# Replacements in a minibinder against a DUF982 domain-containing protein

The target was a DUF982 domain-containing protein from the Rhizobium/Agrobacterium group.

Target sequence: MRNLDEPALPPHIRRDWDKMHRMKTFLEKTFGPTELAIVETALGEWIDEANVERQSPEAELAAAIVINLFREGNDTVPAMRKAISAHRGLNDLRHP

Starting binder sequence: SEEAVREILEDALFILTIIEAMLIAEGGDPELIEMVKKAIEKIKKILEKPDLDDEEVEEALDEAYEAAKKFVEEAERRRRRR

Folding the sequences together gives this model.
């Protein structure tokens, strides 16, 4: 129970998971783990609510907008949610 | 399982998308930005397929890993630059 973040995966899949996890660690080292969690949560929520696919051009543009909103000072999940809900470009990307 | 691998690829794609956004916002190295874009496109192509090829997945994750590694190396080098 101590390794809740490390799933029991077959060896060939565990290698893939480890590589992805190392990439996440690299991003956390540069951007910050708290900061990344805020962006991940807010963007993930927007993607789910907008009913767009994670690999879509809309999700890529949303990621760029969310990064800019964070850099403008929206440094908590509630602040990001508020900024996202008010952002015209993000609202225009939502599928009706 | 294939579902686990698709989830890994989607997480890697998300990470690269954030890295790309950061590089563009800060005026990062254009060559690195292109490397990140190519890694993103490779993962997207794999995710569009009904079946996953283990070799193709490995190549895509290797490219993604190298791009992310260069990203952190560039960030550390810039902090030490004179």
């Amino acid at each position: 129970m101590r390794n809740l973040d490390e799933p029991a995966l077959p060896p060939h899949i565990r290698r893939d998971w480890d590589k992805m996890h190392r990439m996440k660690t690299f991003l956390e080292k540069t951007f910050g783990p708290t900061e990344l969690a805020i962006v991940e949560t807010a963007l993930g929520e927007w993607i789910d609510e907008a009913n767009v696919e994670r690999q879509s051009p809309e999700a890529e543009l949303a990621a760029a907008i969310v990064i800019n909103l964070f850099r403008e000072g929206n440094d908590t999940v509630p602040a990001m949610r508020k900024a996202i809900s008010a952002h015209r470009g993000l609202n225009d990307l939502r599928h009706p | 399982s294939e579902e686990a691998v698709r989830e890994i690829l989607e997480d890697a794609l998300f990470i690269l998308t954030i890295i790309e956004a950061m590089l563009i916002a800060e005026g990062g190295d254009p060559e690195l930005i292109e490397m990140v874009k190519k890694a993103i496109e490779k993962i997207k192509k794999i995710l569009e397929k009904p079946d996953l090829d283990d070799e193709e997945v490995e190549e895509a994750l290797d490219e993604a890993y190298e791009a992310a590694k260069k990203f952190v190396e560039e960030a550390e080098r810039r902090r030490r630059r004179r």

Nothing was measured in a laboratory; every structure and every outcome was a computed prediction.

## Trial 1: Glu26→Asp

Glu26, on the binder's first helix, formed a salt bridge with target Arg71. Next to the parent sequence (the best design so far, here the starting one), the Glu26→Asp variant was predicted to bind about equally well, and it was not kept. The shorter carboxylate still reached Arg71, which probably explained the tolerance, although binder Thr17 lost touch with target Glu60.

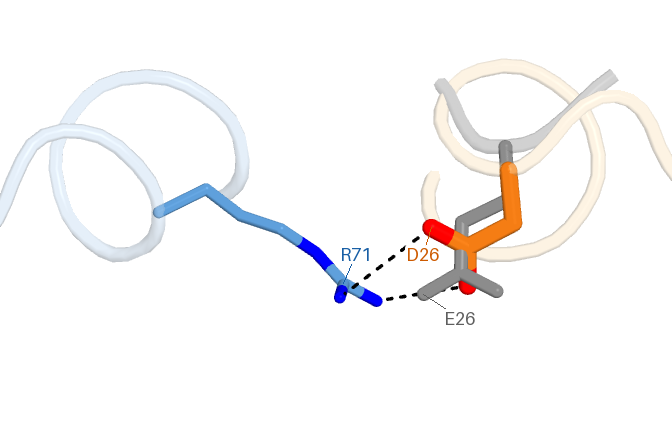
Glu26→Asp beside target Arg71, with the old side chain gray, the new one orange and the target residue blue. The close-ups each come from a single predicted structure, whose polar contacts are dashed; some don't hold up in repeat predictions, and the text doesn't count them.

## Trial 2: Tyr65→Trp

Tyr65, on the binder's third helix, lay across target Arg22, Met23 and Phe26. The Tyr65→Trp variant was expected to bind far less tightly than the parent sequence. It could not be placed on the target with confidence, so there were no new contacts to read. The larger indole may have been too much for that stretch of target helix to accommodate.

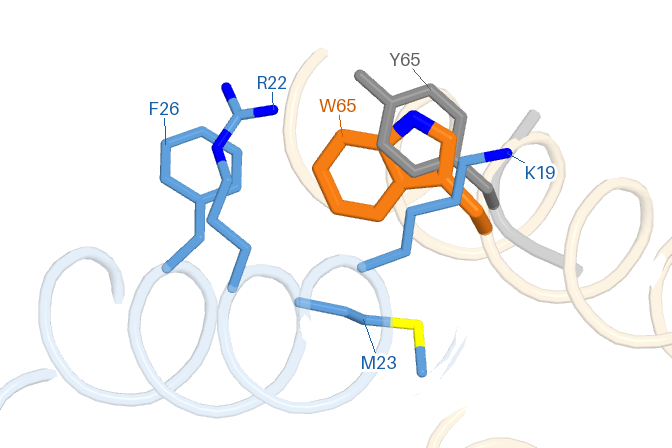
Tyr65→Trp with target Lys19, Arg22, Met23 and Phe26.

## Trial 3: Ile8→Arg

Binder Ile8, in the first helix, nestled against target Asp16, Trp17 and Met20. Ile8→Arg gave a far worse predicted binder than the parent sequence, with no reliable arrangement of the complex. Arginine could in principle have paired with Asp16, but putting a long, charged side chain against tryptophan and methionine probably cost more than any such pairing returned.

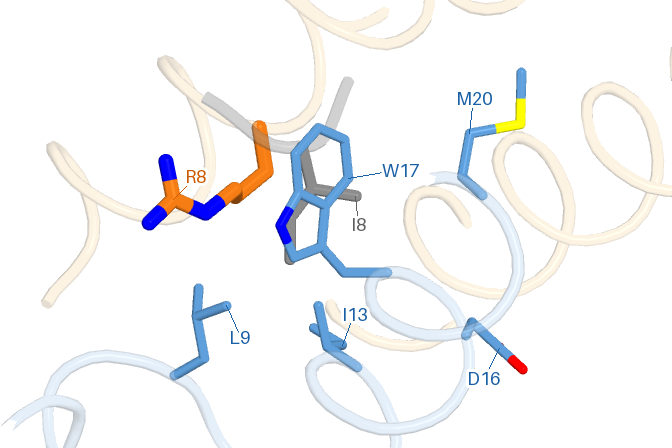
Ile8→Arg with target Leu9, Ile13, Asp16, Trp17 and Met20.

## Trial 4: Ile15→Val + Glu58→Ile + Glu76→Asn

In the binder's first helix, Ile15 contacted target Met20, Met23, Lys24 and Leu27. In the third, Glu58 grazed target Arg15 and Lys19, and Glu76 made a salt bridge with target Lys29. According to the prediction, the variant bound far worse than the parent sequence.

Val15 no longer reached Met20, Ile58 only brushed target Arg15 and Asp16, and Asn76 gave up the salt bridge. Binder Leu61 picked up target Lys19. Both the thinner hydrophobic packing and the lost charge pair could have contributed, but their effects could not be separated.

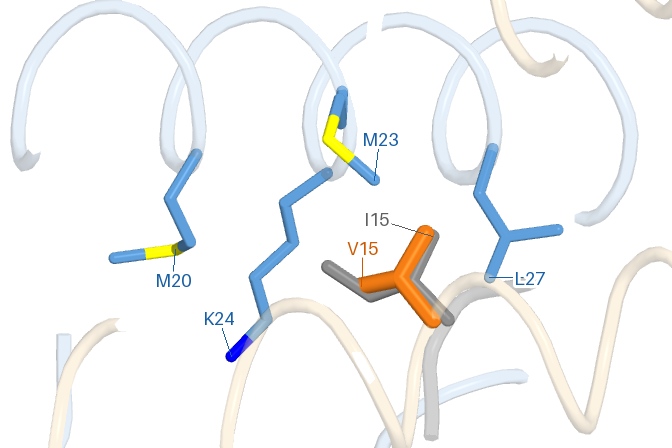
Ile15→Val with target Met20, Met23, Lys24 and Leu27.

## Trial 5: Tyr65→Gly + Phe71→Tyr + Glu76→Arg

These replacements all fell on the binder's third helix, where Tyr65 covered target Arg22, Met23 and Phe26, Phe71 met target Leu27 and Thr30, and Glu76 paired with target Lys29. Together they left a weaker predicted binder than the parent sequence.

Gly65 retained only glancing contact, Tyr71 lost Leu27, and Arg76 set a positive charge beside Lys29. Elsewhere, binder Glu58 and Leu61 engaged target Lys19, while binder Lys44 lost its hydrogen bond to the backbone of target Gln55. Lost packing, repulsion and glycine's low helix propensity were all plausible causes.

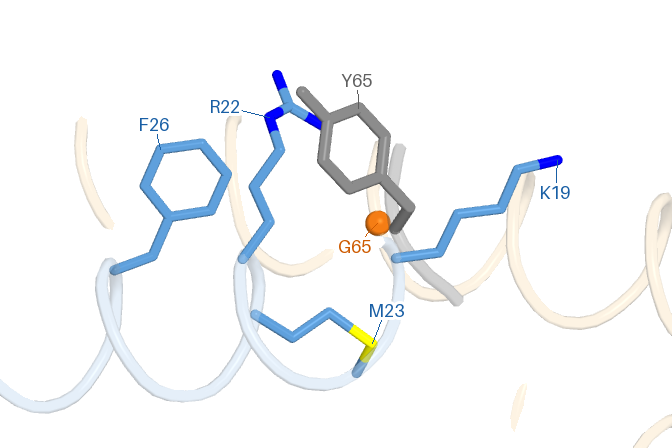
Tyr65→Gly with target Lys19, Arg22, Met23 and Phe26.

## Trial 6: Val72→His

Val72, on the binder's third helix, touched only target Phe26. Compared with the parent sequence, the Val72→His variant was predicted to bind better, and it became the new parent sequence.

His72 kept Phe26, reached target Lys29 and hydrogen-bonded to target Thr30. Binder Ile19 also gained contact with target Leu27, as did binder Ala68 with Phe26. The imidazole seemed to suit this partly polar patch, offering both a flat face for packing and ring nitrogens for hydrogen bonding.

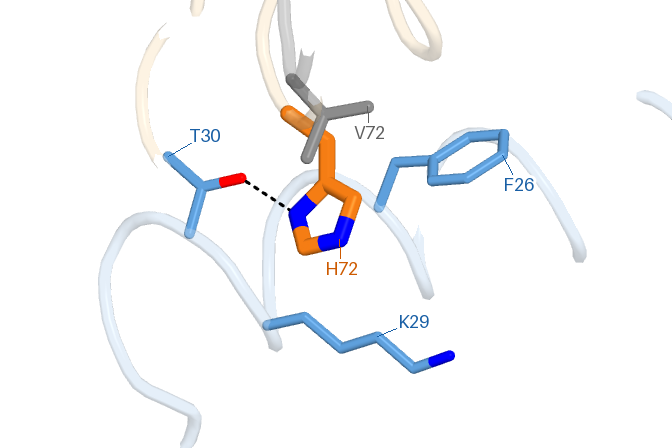
Val72→His with target Phe26, Lys29 and Thr30.

## Trial 7: Ala68→Ile

Binder Ala68, a helical turn before His72, rested against target Met23 and Phe26. The Ala68→Ile variant was computed to bind much less tightly than the parent sequence. Ile68 touched the same residues, but binder Leu16 lost Met23 and binder Phe71 lost target Leu27. The branched side chain apparently acted as a wedge where a methyl group had let the helices sit close.

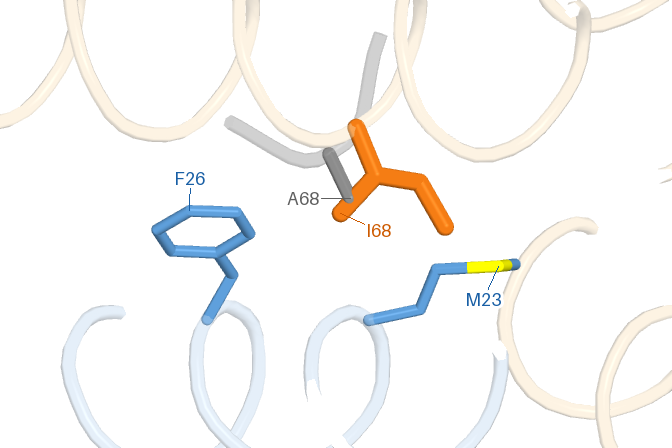
Ala68→Ile with target Met23 and Phe26.

## Trial 8: His72→Leu

Binder His72 lay against target Phe26 and Lys29 and hydrogen-bonded to target Thr30. His72→Leu made a worse predicted binder than the parent sequence, so histidine stayed. Leucine preserved the local packing but could not form the hydrogen bond, and the contacts that binder Ile19 and Ala68 had gained with histidine disappeared. Merely reaching Lys29 therefore seemed insufficient; the hydrogen bond or the ring's shape probably mattered.

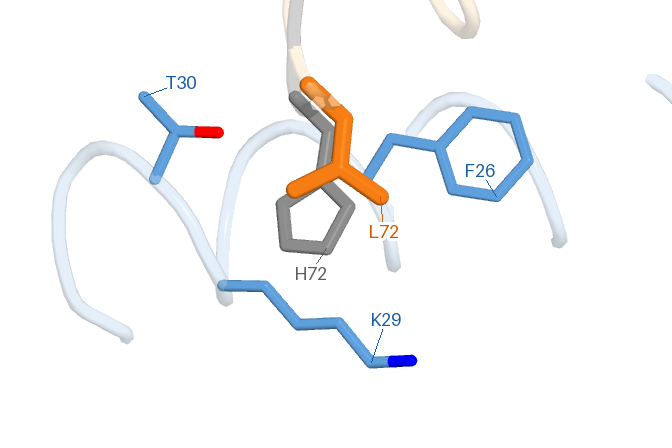
His72→Leu with target Phe26, Lys29 and Thr30.

## Trial 9: Ala68→Tyr

The methyl group of binder Ala68 faced target Met23 and Phe26. Ala68→Tyr left the binder far weaker in the prediction than the parent sequence, and no trustworthy binding geometry emerged. Read alongside the isoleucine result, this suggested that the position lacked room for a large side chain, whether aliphatic or aromatic.

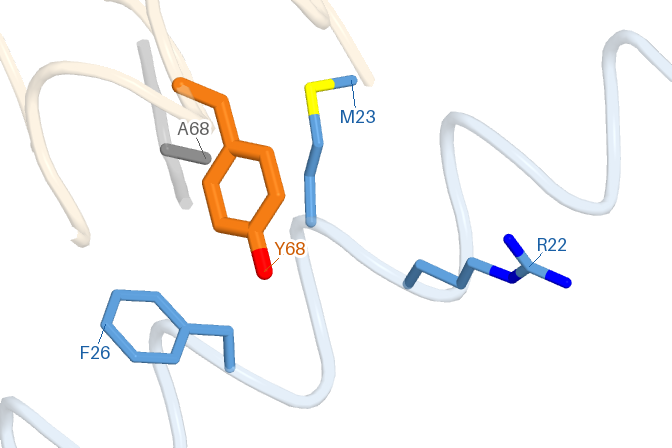
Ala68→Tyr with target Arg22, Met23 and Phe26.

## Trial 10: Ala64→Leu

Ala64, on the binder's third helix, also abutted target Met23. Next to the parent sequence, the Ala64→Leu variant was modelled as binding far worse.

Leu64 still touched Met23, but binder Ala12 no longer did, and binder Ile15 lost target Met20 and Leu27. Binder Phe14 picked up target Arg54, and binder Ile18 gained target Val39 and Glu40. The added bulk appeared to shift the way the first helix sat on the target.

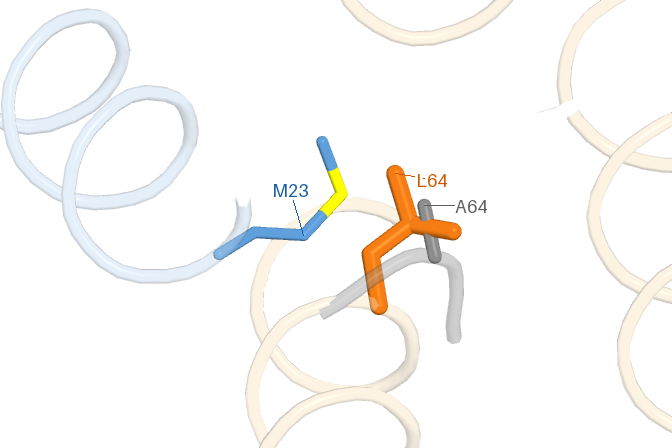
Ala64→Leu with target Met23.

## Trial 11: Glu10→Lys

Glu10, on the binder's first helix, had no lasting contact with the target. The Glu10→Lys variant was expected to bind about as tightly as the parent sequence and was not carried forward. Lys10 just skimmed target Arg54, and binder Asp11 gained a salt bridge to that arginine. The position was probably too peripheral for its charge to matter much.

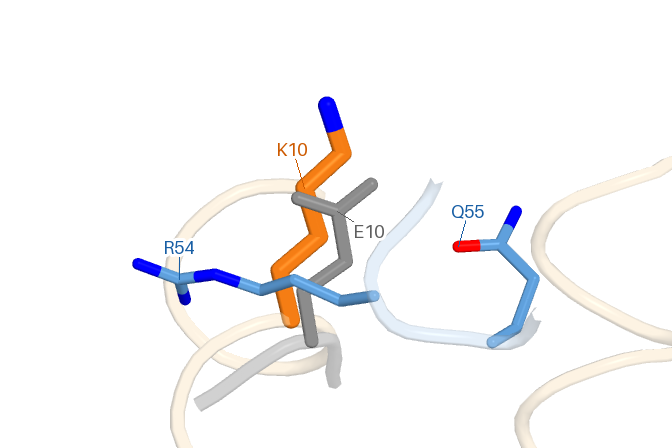
Glu10→Lys with target Arg54 and Gln55.

## Trial 12: Ile8→Leu + Phe14→Tyr + Ala64→Met

Binder Ile8 contacted target Asp16, Trp17 and Met20; Phe14, further along the first helix, lay on target Glu40 and Leu43; and binder Ala64 met target Met23. By the prediction, the combined variant bound far worse than the parent sequence.

Leu8 kept its partners, Tyr14 hydrogen-bonded to the target backbone at Glu40 and Gly44, and Met64 extended to target Lys19. However, binder Ala12 lost Met23, binder Ile15 lost target Met20 and Lys24, and binder Glu58 approached the similarly charged Asp16. The resemblance to Ala64→Leu suggested crowding at position 64, though no replacement was isolated here.

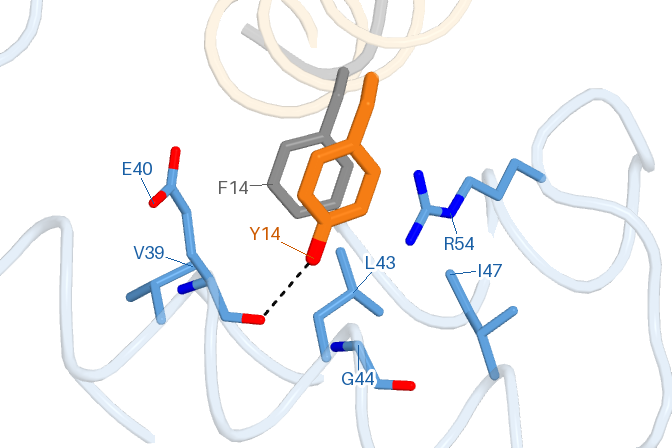
Phe14→Tyr with target Val39, Glu40, Leu43, Gly44, Ile47 and Arg54.

## Trial 13: Met22→Ile + Lys38→Arg + Tyr65→Leu

Each binder helix took one replacement. Met22 touched target Phe31 and Ile67, Lys38 had no regular target partner, and Tyr65 now leaned on target Arg22 and Phe26. The combination made a stronger predicted binder than the parent sequence, and all three replacements were carried forward.

Ile22 kept the same partners and Arg38 still had none, while Leu65 spanned target Lys19, Arg22, Met23 and Phe26. Binder Asp11 gained a salt bridge with target Arg54, and binder Ala75 lost target Thr30. Leucine may have fitted the target helix more snugly than tyrosine, but the gain could only be assigned to the set.

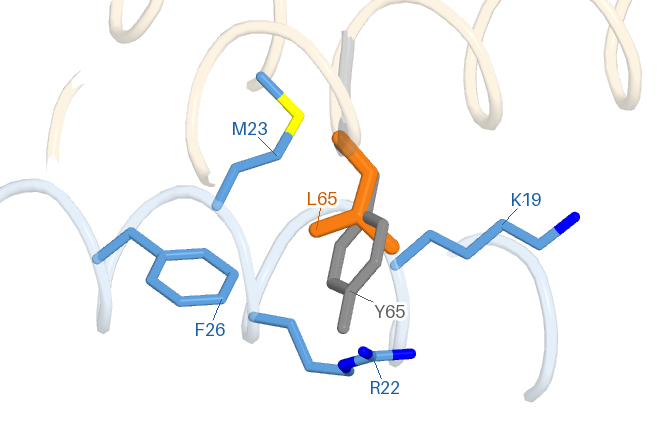
Tyr65→Leu with target Lys19, Arg22, Met23 and Phe26.

## Trial 14: Ala12→Leu

Binder Ala12 approached target Met23 from the first helix. Against the new parent sequence, the Ala12→Leu variant was predicted to bind far worse. Leu12 kept Met23 and added target Met20, so the contacts alone did not explain the drop. Crowding around Met23, as suspected at binder positions 64 and 68, was a reasonable guess.

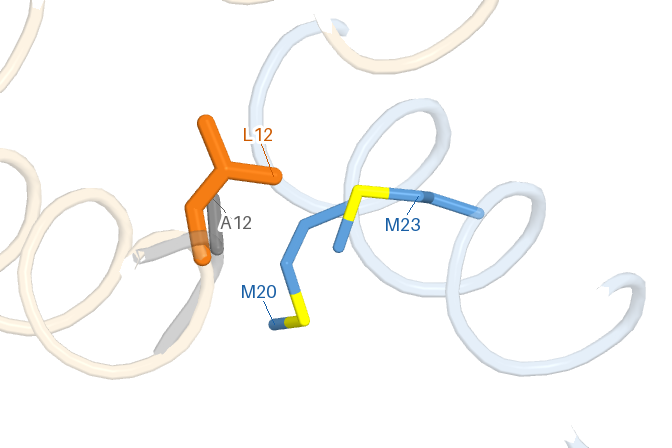
Ala12→Leu with target Met20 and Met23.

## Trial 15: Glu20→Leu

Glu20, on the binder's first helix, sat near another negative charge, target Glu60. Glu20→Leu brought essentially no change in predicted binding, and the parent sequence was retained. Leucine removed the like-charge pairing but found no steady partner, and the salt bridge from binder Asp11 to target Arg54 was lost. Either the repulsion was mild or these changes offset each other.

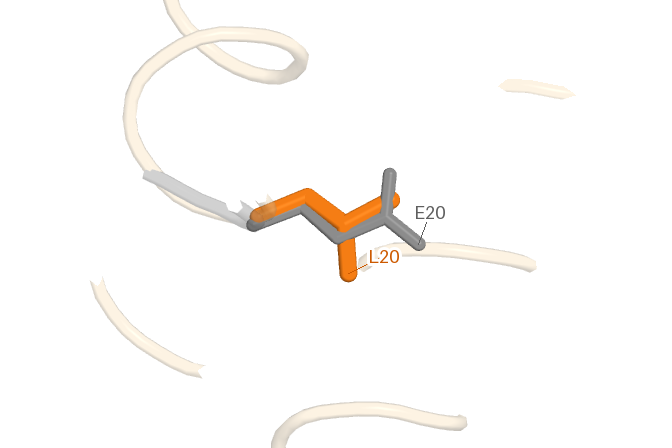
Glu20→Leu, with no target residue near enough to be drawn.

## Trial 16: Val5→Thr

Val5, near the binder's N-terminus, touched target Ile13. According to the prediction, the Val5→Thr variant bound much as the parent sequence did, and it was not adopted. Thr5 made only light contact with target Ile13 and Asp16. Threonine's similar shape, at what seemed to be the rim of the interface, probably made the added polarity harmless.

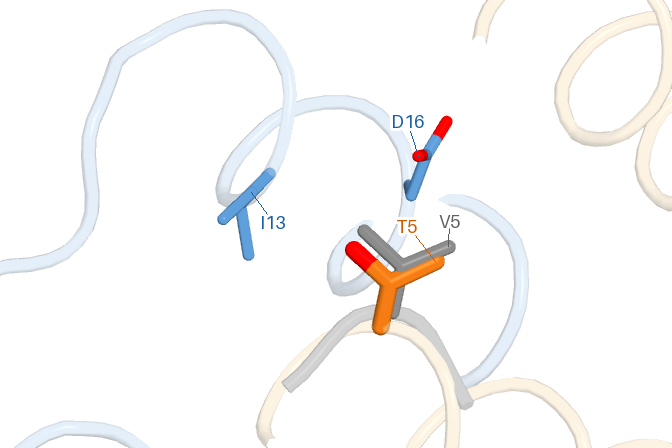
Val5→Thr with target Ile13 and Asp16.

## Trial 17: Leu16→Tyr + Ile22→Leu + Leu61→Phe

On the binder's first helix, Leu16 met target Met23 and Ile22 met target Phe31 and Ile67; on the third, Leu61 lay against target Asp16 and Lys19. These replacements left a far weaker predicted binder than the parent sequence.

Each position kept its partners, Phe61 also reached Met23, and binder Thr17 gained target Ala63. Yet binder Ala12 lost Met23, binder Ile15 lost target Met20, and binder Asp11 parted from target Arg54. The new rings may have crowded Met23, although a contribution from Leu22 could not be excluded.

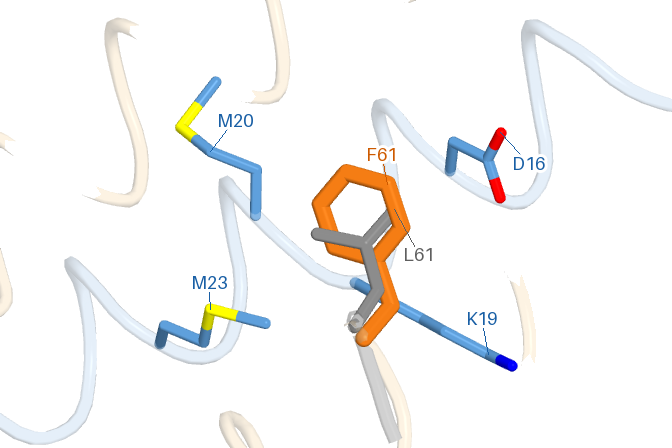
Leu61→Phe with target Asp16, Lys19, Met20 and Met23.

## Trial 18: Ile8→Met + Ala68→Leu + His72→Gln

Binder Ile8 sat among target Leu4, Asp16, Trp17 and Met20. Binder Ala68 faced target Met23 and Phe26, and binder His72 touched target Phe26 and Lys29 while hydrogen-bonding to target Thr30. Next to the parent sequence, this variant was computed to bind far worse. Its placement was too uncertain to interpret. Enlarging Ala68 was a likely cause, given the single replacements there, but the other two could also have hurt.

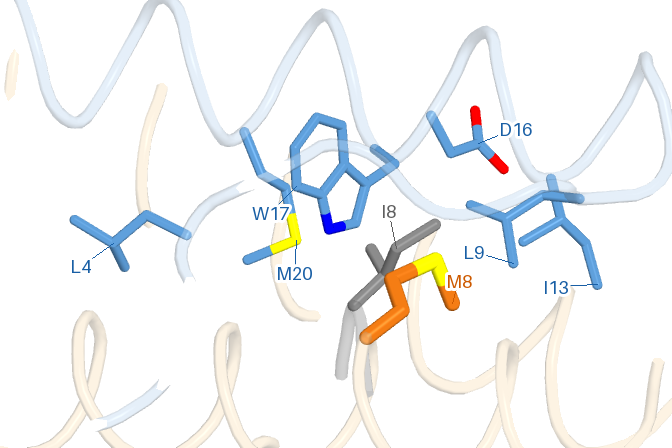
Ile8→Met with target Leu4, Leu9, Ile13, Asp16, Trp17 and Met20.

## The final design and what the predictions favored

The best design came from trial 13. It carried Met22→Ile + Lys38→Arg + Tyr65→Leu + Val72→His and was predicted to bind far better than the starting design, with a confidently modelled interface.

Final binder sequence: SEEAVREILEDALFILTIIEAILIAEGGDPELIEMVKRAIEKIKKILEKPDLDDEEVEEALDEALEAAKKFHEEAERRRRRR

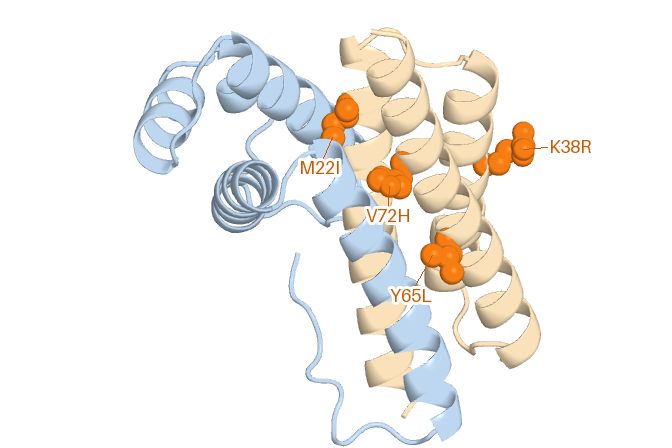
The final complex, with the target pale blue, the binder pale orange and the side chains that differ from the start as orange spheres.

The predictions favored a close, largely hydrophobic fit of the binder's first and third helices around target Met20, Met23, Phe26 and Leu27. Alanine was preferred at binder positions 12, 64 and 68, all facing Met23. Around them, aliphatic side chains at 8, 15, 16, 61 and 65 supplied the packing, with phenylalanine at 14 and 71 and isoleucine at 22 extending it, although most of these were varied only in combination. At 72, histidine did better than valine or leucine, probably by adding a hydrogen bond to target Thr30.

Salt bridges flanked this core, joining binder Asp11, Glu26, Lys44 and Asp62 to target Arg54, Arg71, Glu60 and Lys19, respectively. Of these binder positions only 26 was varied, and either acid served there. Binder positions 5, 10 and 20 each tolerated the replacement tried.

The predictions argued against arginine at binder position 8, tryptophan at 65 and, most consistently, extra bulk at 12, 64 or 68, where a larger side chain was costly even when it touched more of the target.